The target is an immunoglobulin subtype domain-containing protein from Aviadenovirus, possibly a single domain of it.

Target sequence: MESTTVSSILLLSFFVSSIESYTLLHNFTALTGSVLTLPYKGHDRPFKFEWRLRDQTKVAISDPSTGVTYPLGPLEGRVHLNGSALIVTPLRLSDAGTYTILSEDSTGTEIGYSYYVEVRGTERSLLFLHDIPFPLFSYR

Starting minibinder: MEEELTREERQFVVAFMDALNKGFKERLDELEEEAKKAGLKLDKRALWKLYGGARGKIEDALAEELREIRRRARQ

Modelled complex:
């Protein structure tokens, strides 16, 4: 029991480290109810690629053997690929977090890239100024 | 009037909903095993979609409760 627990901790630590070694984080801030678009980054000619959430849940896969598929999960009915870009709509507060695009070329070399997505409420609730003609934040 | 959630409140919403998603997946997998024993096929995709709608309502209610707690604390 104690040995199994130590092994689980080490495996989790290694897994987190591996994710960080693949990626440069880019930040997105988006509004609830909007369309989140995450552009593809990775190999120029990927053999396959997949999008994952921070917990490694796969949410979209492009694989020549199966085509485009959408694994079951919390984005069900709200996710699709536009080309290689990930589209999430309508966006919810709980969709915030890290999204990772993993691509693999024909030689099996894998590249990972991550986005950190922050989701916020309406601009009116941030401002409390109902006479302002447009939101103070522009982050589409 | 809806106030914007703080960063900590948003992090709590994310963590709460992550736990809920994990619990739903686990219960769904258990239900699938029971259905197999009865010779039935569970439509897991339909249930994830149905859950997705309910989860949105739970998330909205959680966000409002956090706002209300903060309002009361400012009294």
């Amino acid at each position: 029991m104690e040995s199994t627990t130590v092994s689980s901790i080490l495996l989790l630590s290694f897994f987190v480290s591996s994710i960080e070694s693949y990626t440069l984080l880019h930040n997105f801030t988006a509004l609830t109810g909007s369309v989140l678009t995450l552009p593809y980054k990775g190999h120029d000619r990927p053999f396959k690629f997949e999008w994952r959430l921070r917990d490694q849940t796969k949410v979209a896969i492009s694989d020549p053997s199966t085509g485009v598929t959408y694994p079951l999960g919390p984005l069900e009915g709200r996710v699709h690929l536009n080309g290689s870009a990930l589209i999430v709509t309508p966006l919810r507060l709980s969709d915030a977090g890290t999204y990772t695009i993993l691509s693999e070329d024909s030689t099996g070399t894998e590249i990972g890239y991550s986005y950190y997505v922050e989701v916020r409420g309406t601009e009116r609730s941030l401002l409390f100024l109902h006479d302002i003609p447009f939101p103070l934040f522009s982050y589409r | 009037m809806e106030e914007e959630l703080t960063r900590e409140e948003r992090q709590f919403v994310v963590a709460f909903m992550d736990a809920l998603n994990k619990g739903f997946k686990e219960r769904l997998d258990e239900l699938e095993e029971e259905a197999k024993k009865a010779g039935l096929k569970l439509d897991k995709r339909a249930l994830w979609k149905l859950y997705g709608g309910a989860r949105g309502k739970i998330e909205d209610a959680l966000a409002e409760e956090l706002r209300e707690i903060r309002r009361r604390a400012r009294q």

Every structure and every change in binding described here is a prediction, not a measurement.

What happens when the starting binder takes G56D and I69A, both in its second helix? Gly56 only grazes the target's Arg92, and Ile69 has no steady contact.

Result: The model finds this candidate more likely to bind, and it becomes the template. Asp56 packs against Arg92 and forms a salt bridge with it, while Ala69 makes no lasting contact. The binder shifts, bringing its Asp60 against the target's Arg124. The new charge pair is the likeliest reason, though the two mutations are not tested separately.

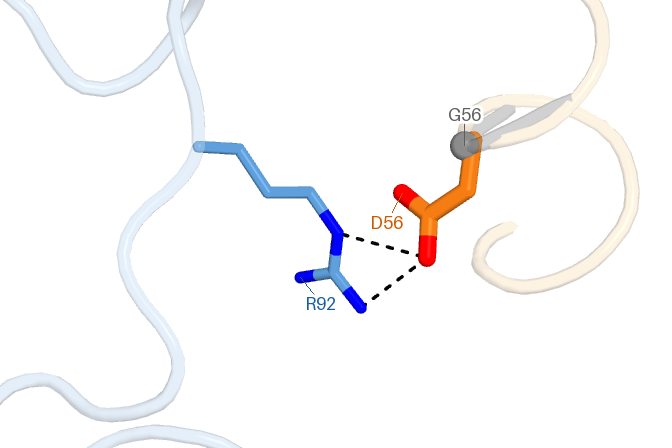
G56D beside the target's Arg92, with the old side chain gray, the new one orange and target residues blue. Only one of the repeated predictions is pictured each time, with dashes for its possible hydrogen bonds; some don't hold up in repeat predictions, and the text doesn't count them.

How does the template respond to M17L with D56S? Met17, in the first helix, rests on the target's Ser94, and Asp56 holds the salt bridge to Arg92.

Result: Binding is predicted to be less likely, so the template stays. Leu17 still rests on Ser94, and Ser56 packs and hydrogen-bonds with Arg92, but the binder's Glu59 stops packing on Ser94. A neutral hydroxyl may be a poor substitute for an acid beside arginine, although M17L could share the blame.

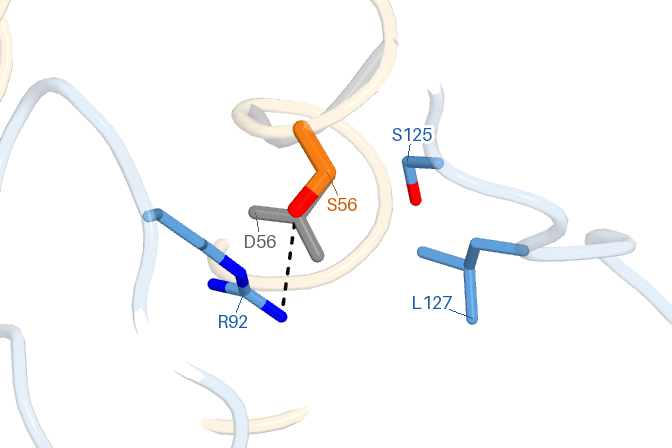
D56S with the target's Arg92, Ser125 and Leu127.

What about D56R alone, which puts a base in place of the acid paired with the target's Arg92?

Result: This candidate is far less likely to bind, by the model, which cannot place it confidently on the target. It is dropped. Arg56 would probably set one positive charge against another, besides removing the salt bridge.

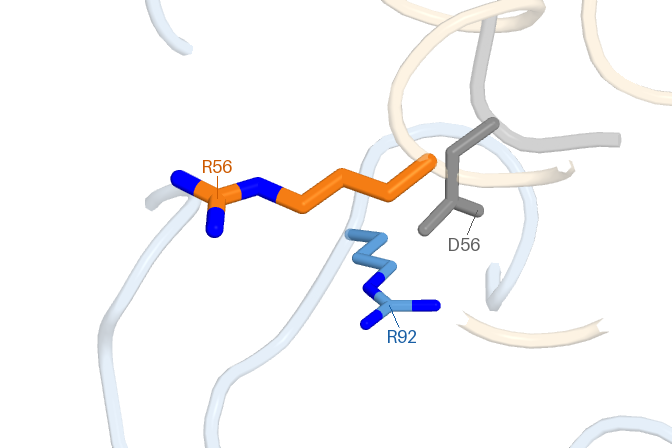
D56R and the target's Arg92.

What do E4K and D60G do together? Glu4, in the binder's opening loop, forms a salt bridge with Arg120 on a target strand, and Asp60 lies against the target's Arg124.

Result: The predicted chance of binding falls sharply, and the template stands. The binder moves, Lys4 sits near the like charge of Arg120, and Gly60 only brushes the target's Leu129. Turning attraction into repulsion plausibly hurts, but glycine also tends to loosen a helix, so either mutation may be responsible.

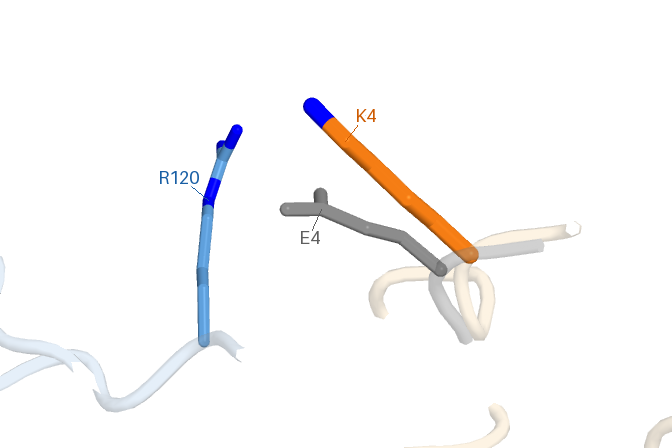
E4K next to the target's Arg120.

How do L40R and E68R fare? Neither Leu40, in the loop between the binder's helices, nor Glu68, in its second helix, touches the target steadily.

Result: By the model, the candidate is more likely to bind, and it takes over as the template. Neither arginine makes a steady contact. The binder settles differently, and its Asp60 leaves the target's Arg124. These contacts do not explain the gain.

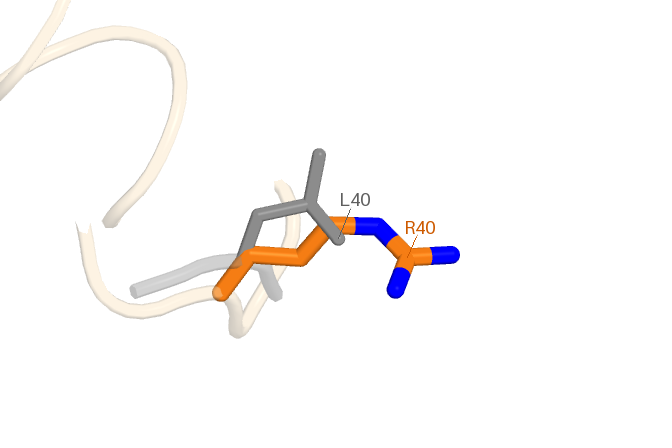
L40R, with no target residue close enough to be drawn.

What follows from E9K and R10Q in the first helix? Glu9 has no regular partner. Arg10 forms a salt bridge with the target's Glu118 and packs against Arg120, despite their like charges.

Result: The model rates this pair less likely to bind, and it is not kept. In a shifted pose, Gln10 just reaches the target's Val119 and Lys9 has no steady contact. Losing the salt bridge and packing may outweigh any relief from repulsion, though E9K could also contribute.

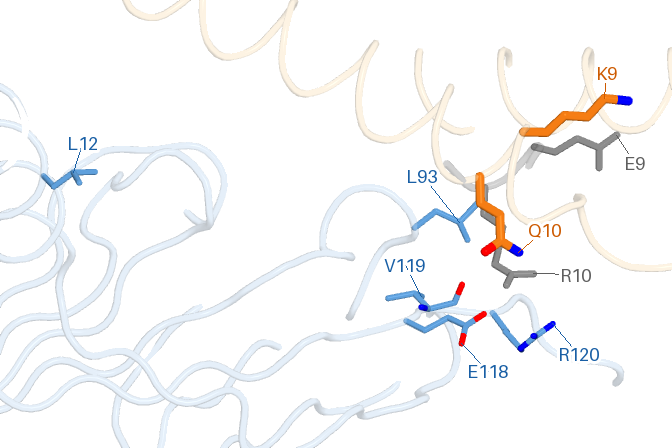
R10Q and E9K with the target's Leu93, Glu118, Val119 and Arg120.

What is the effect of E3M and R7L? Glu3, in the opening loop, and Arg7, in the first helix, both lack steady target contacts in the template.

Result: The candidate comes out about as likely to bind in the model, and the template is retained. The pose moves, but Met3 finds no lasting partner and Leu7 only skims the target's Glu118. Hydrophobic side chains seem to have little to grip here.

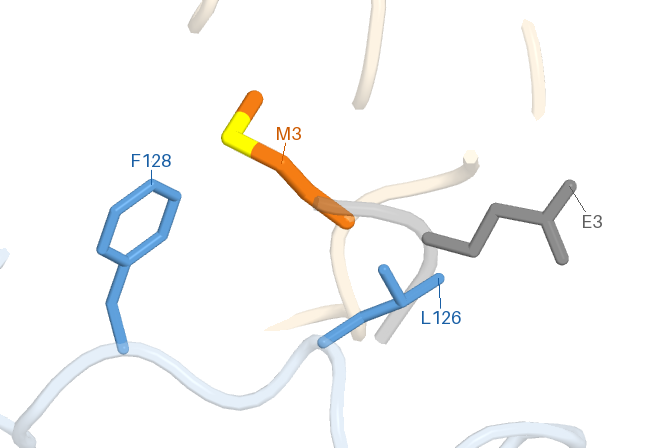
E3M with the target's Leu126 and Phe128.

And R45K, in the second helix? Arg45 packs on the target's loop residues Leu72 and Glu76, forms a salt bridge with Glu76 and hydrogen-bonds to the backbone of Tyr70.

Result: Predicted binding is essentially unchanged, so Arg45 stays. Lys45 keeps the packing and salt bridge but lacks the backbone bond. As the binder shifts, its Lys49 leaves Glu76, while its Asp60 and Arg67 meet the target's Glu123. A long, positive side chain appears to be enough at this position.

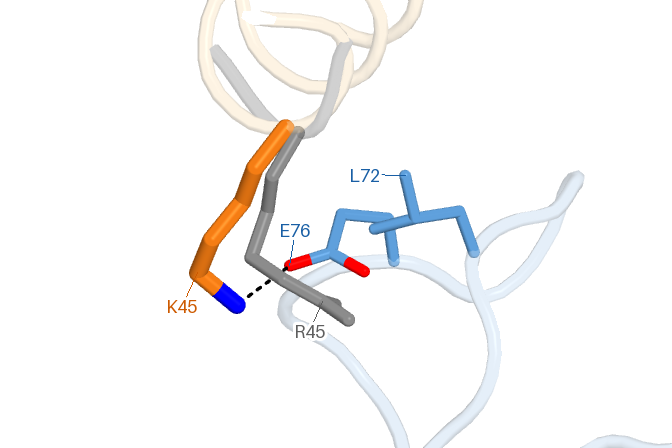
R45K against the target's Leu72 and Glu76.

What comes of W48K with E65S, both in the second helix? Trp48 lies across the target's Leu72, Gly73, Pro74 and Glu76, whereas Glu65 makes no steady contact.

Result: Binding becomes much less likely, by the model, and the candidate is set aside. No reliable bound arrangement emerges. The loss of tryptophan is the probable cause, since a slender, charged lysine cannot cover the loop as a broad ring does, but E65S is not ruled out.

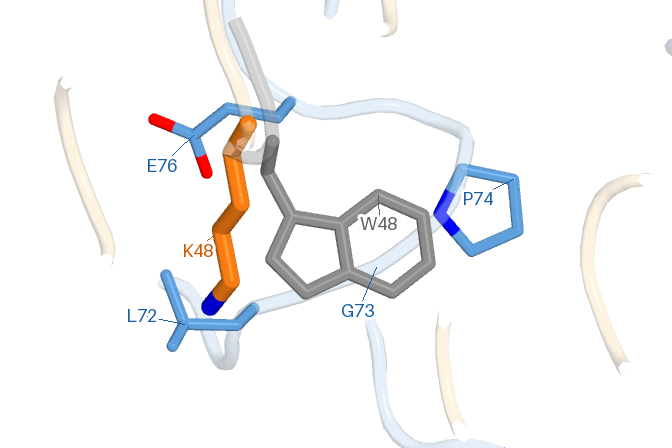
W48K with the target's Leu72, Gly73, Pro74 and Glu76.

How does N21F fare in the first helix, where Asn21 packs against the target's Pro74?

Result: The model makes this candidate far less likely to bind, and the template holds. Phe21 still touches Pro74, but the binder is displaced. Its Trp48 loses Pro74, its Arg45 loses the Tyr70 bond and its packing on Glu76, and its Arg10 picks up the target's Leu93. The bulky ring may crowd the loop and disturb the second helix's hold on it.

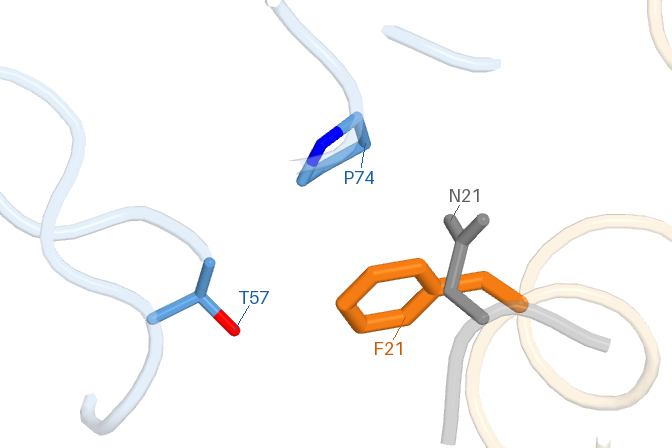
N21F near the target's Thr57 and Pro74.

What does E59D do? Glu59, in the second helix, forms a salt bridge with the target's Arg92 and packs on Arg92 and Ser94. It also hydrogen-bonds to the Ser94 side chain and to the backbone of Leu93 and Ser94, which lie in a short helix.

Result: A large drop in the likelihood of binding is predicted, so Glu59 remains. Asp59 keeps only the hydrogen bonds to Ser94, and the shifted binder touches the target's Thr122 through Glu4. The charge is the same, so reach is the likely issue: aspartate, one carbon shorter, seems unable to span all three residues.

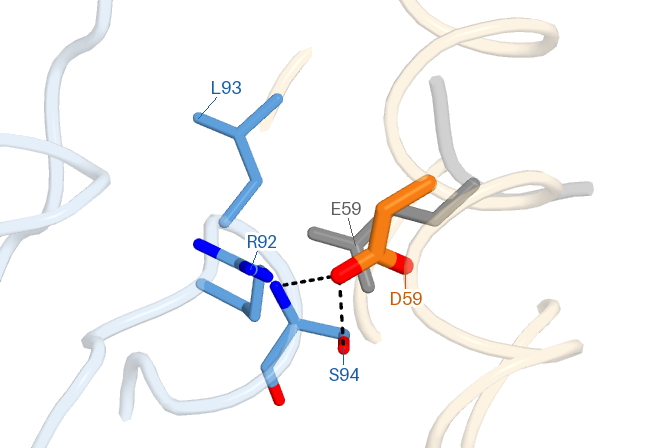
E59D with the target's Arg92, Leu93 and Ser94.

What about F12K, at a first-helix position with no steady target contact?

Result: The candidate is neither clearly more nor less likely to bind, by the model, and is not adopted. Lys12 also lacks a steady partner, which probably explains the indifference. A salt bridge appears between the binder's Glu2 and the target's Arg124 without evident benefit.

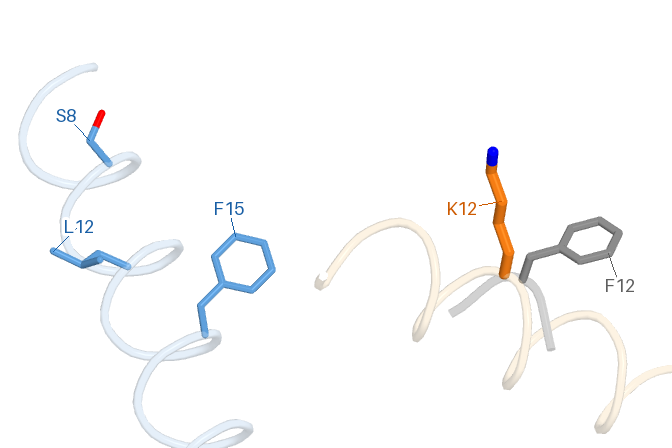
F12K with the target's Ser8, Leu12 and Phe15.

What happens with N21D, which gives a negative charge to the residue resting on the target's Pro74?

Result: This candidate is predicted to be more likely to bind and becomes the template. Asp21 still packs on Pro74. The pose shifts, the binder's Arg45 loses its bond to Tyr70, and its Arg55 nears the target's like-charged Arg92. Those changes do not account for the gain. Aspartate keeps the compact shape that phenylalanine lacks, and its charge may suit this arginine-rich face of the target.

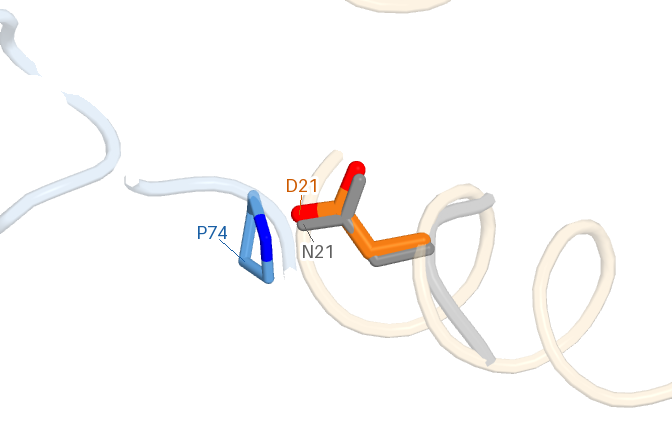
N21D against the target's Pro74.

How does the template take E2G, in the opening loop, where Glu2 has no lasting contact?

Result: The modelled likelihood of binding stays about level, and the template is unchanged. Gly2 grazes the target's Thr122, and the binder's Arg45 regains its bond to Tyr70. That bond comes and goes without tracking the outcome, so it is probably minor.

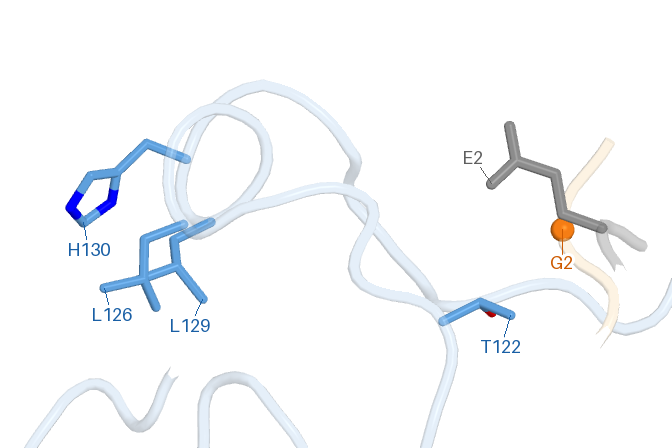
E2G with the target's Thr122, Leu126, Leu129 and His130.

What is the effect of D21Y with E59M? Asp21 rests on the target's Pro74, and Glu59 ties together its Arg92, Leu93 and Ser94.

Result: By the model, this pair is much less likely to bind, and it is discarded. Its position on the target is too uncertain to read contacts from. Either mutation could suffice: tyrosine brings a large ring, as N21F does, and methionine cannot replace glutamate's salt bridge and hydrogen bonds.

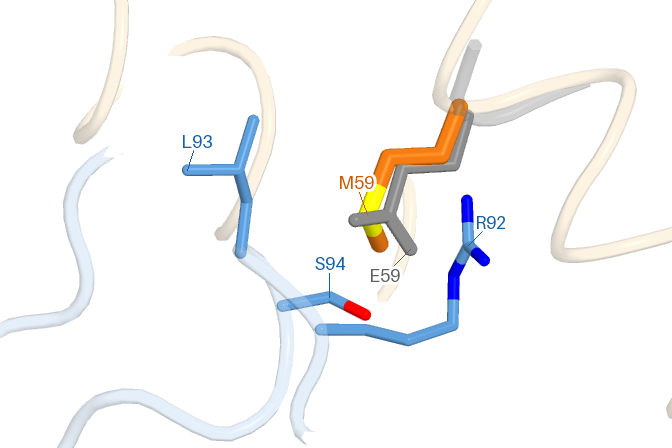
E59M with the target's Arg92, Leu93 and Ser94.

What does V14Q do in the first helix? Val14 lightly touches the target's Arg54, Leu93, Ser94 and Ala96.

Result: The candidate is predicted to be far less likely to bind, so Val14 stays. Gln14 hydrogen-bonds to the backbone of Ala96, and the binder shifts, with its Arg10 pairing with the target's Glu118 and its Arg55 moving away from Arg92. These changes look favorable and do not explain the loss. A longer, polar side chain may fit poorly in a space that suits valine.

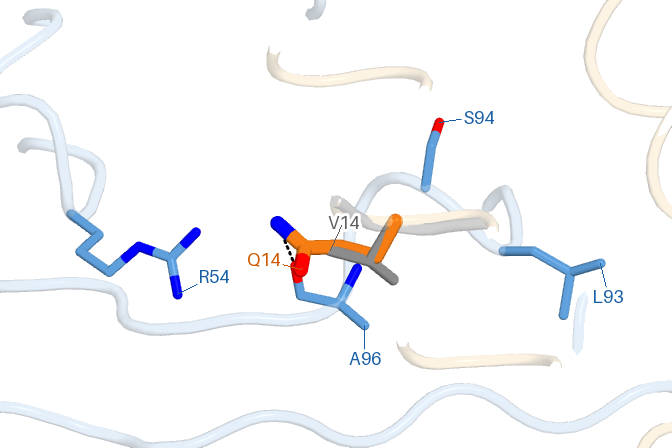
V14Q among the target's Arg54, Leu93, Ser94 and Ala96.

The best design carries N21D, L40R, G56D, E68R and I69A. The model places it confidently and finds it far more likely to bind than the starting binder.

Final sequence: MEEELTREERQFVVAFMDALDKGFKERLDELEEEAKKAGRKLDKRALWKLYGGARDKIEDALAEELRRARRRARQ

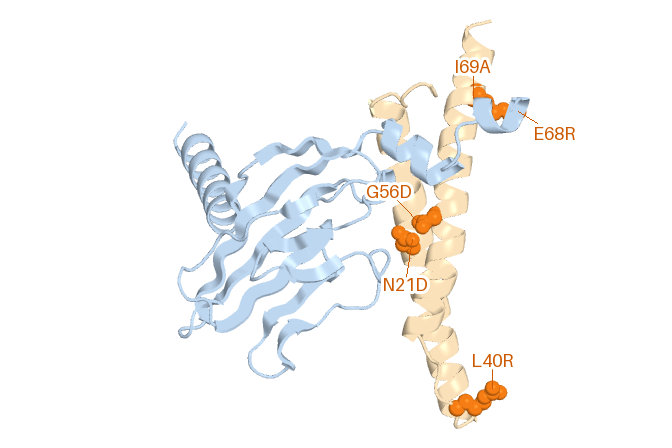
The final complex, with the target pale blue, the binder pale orange and the side chains that differ from the start as orange spheres.

What does this target want from a binder? The predictions favor acids around its Arg92, supplied by the binder's Asp56, Glu59 and Asp60. Position 59 needs glutamate's length to reach Leu93 and Ser94 as well. On the target loop from Leu72 to Glu76, they favor a broad ring at binder position 48, arginine or lysine at 45 and a compact aspartate at 21.

Toward the target's strands, the modelled interface pairs the binder's Glu4 with Arg120, Arg7 with Glu118 and Asp18 with Arg54. The binder's Arg10 and small, nonpolar Val14 also appear worth keeping. The predictions disfavor a base at 56, a shorter acid at 59, a large ring at 21 and glutamine at 14. Lysine at 4 or 48 also looks unfavorable, though each is tested only alongside another mutation.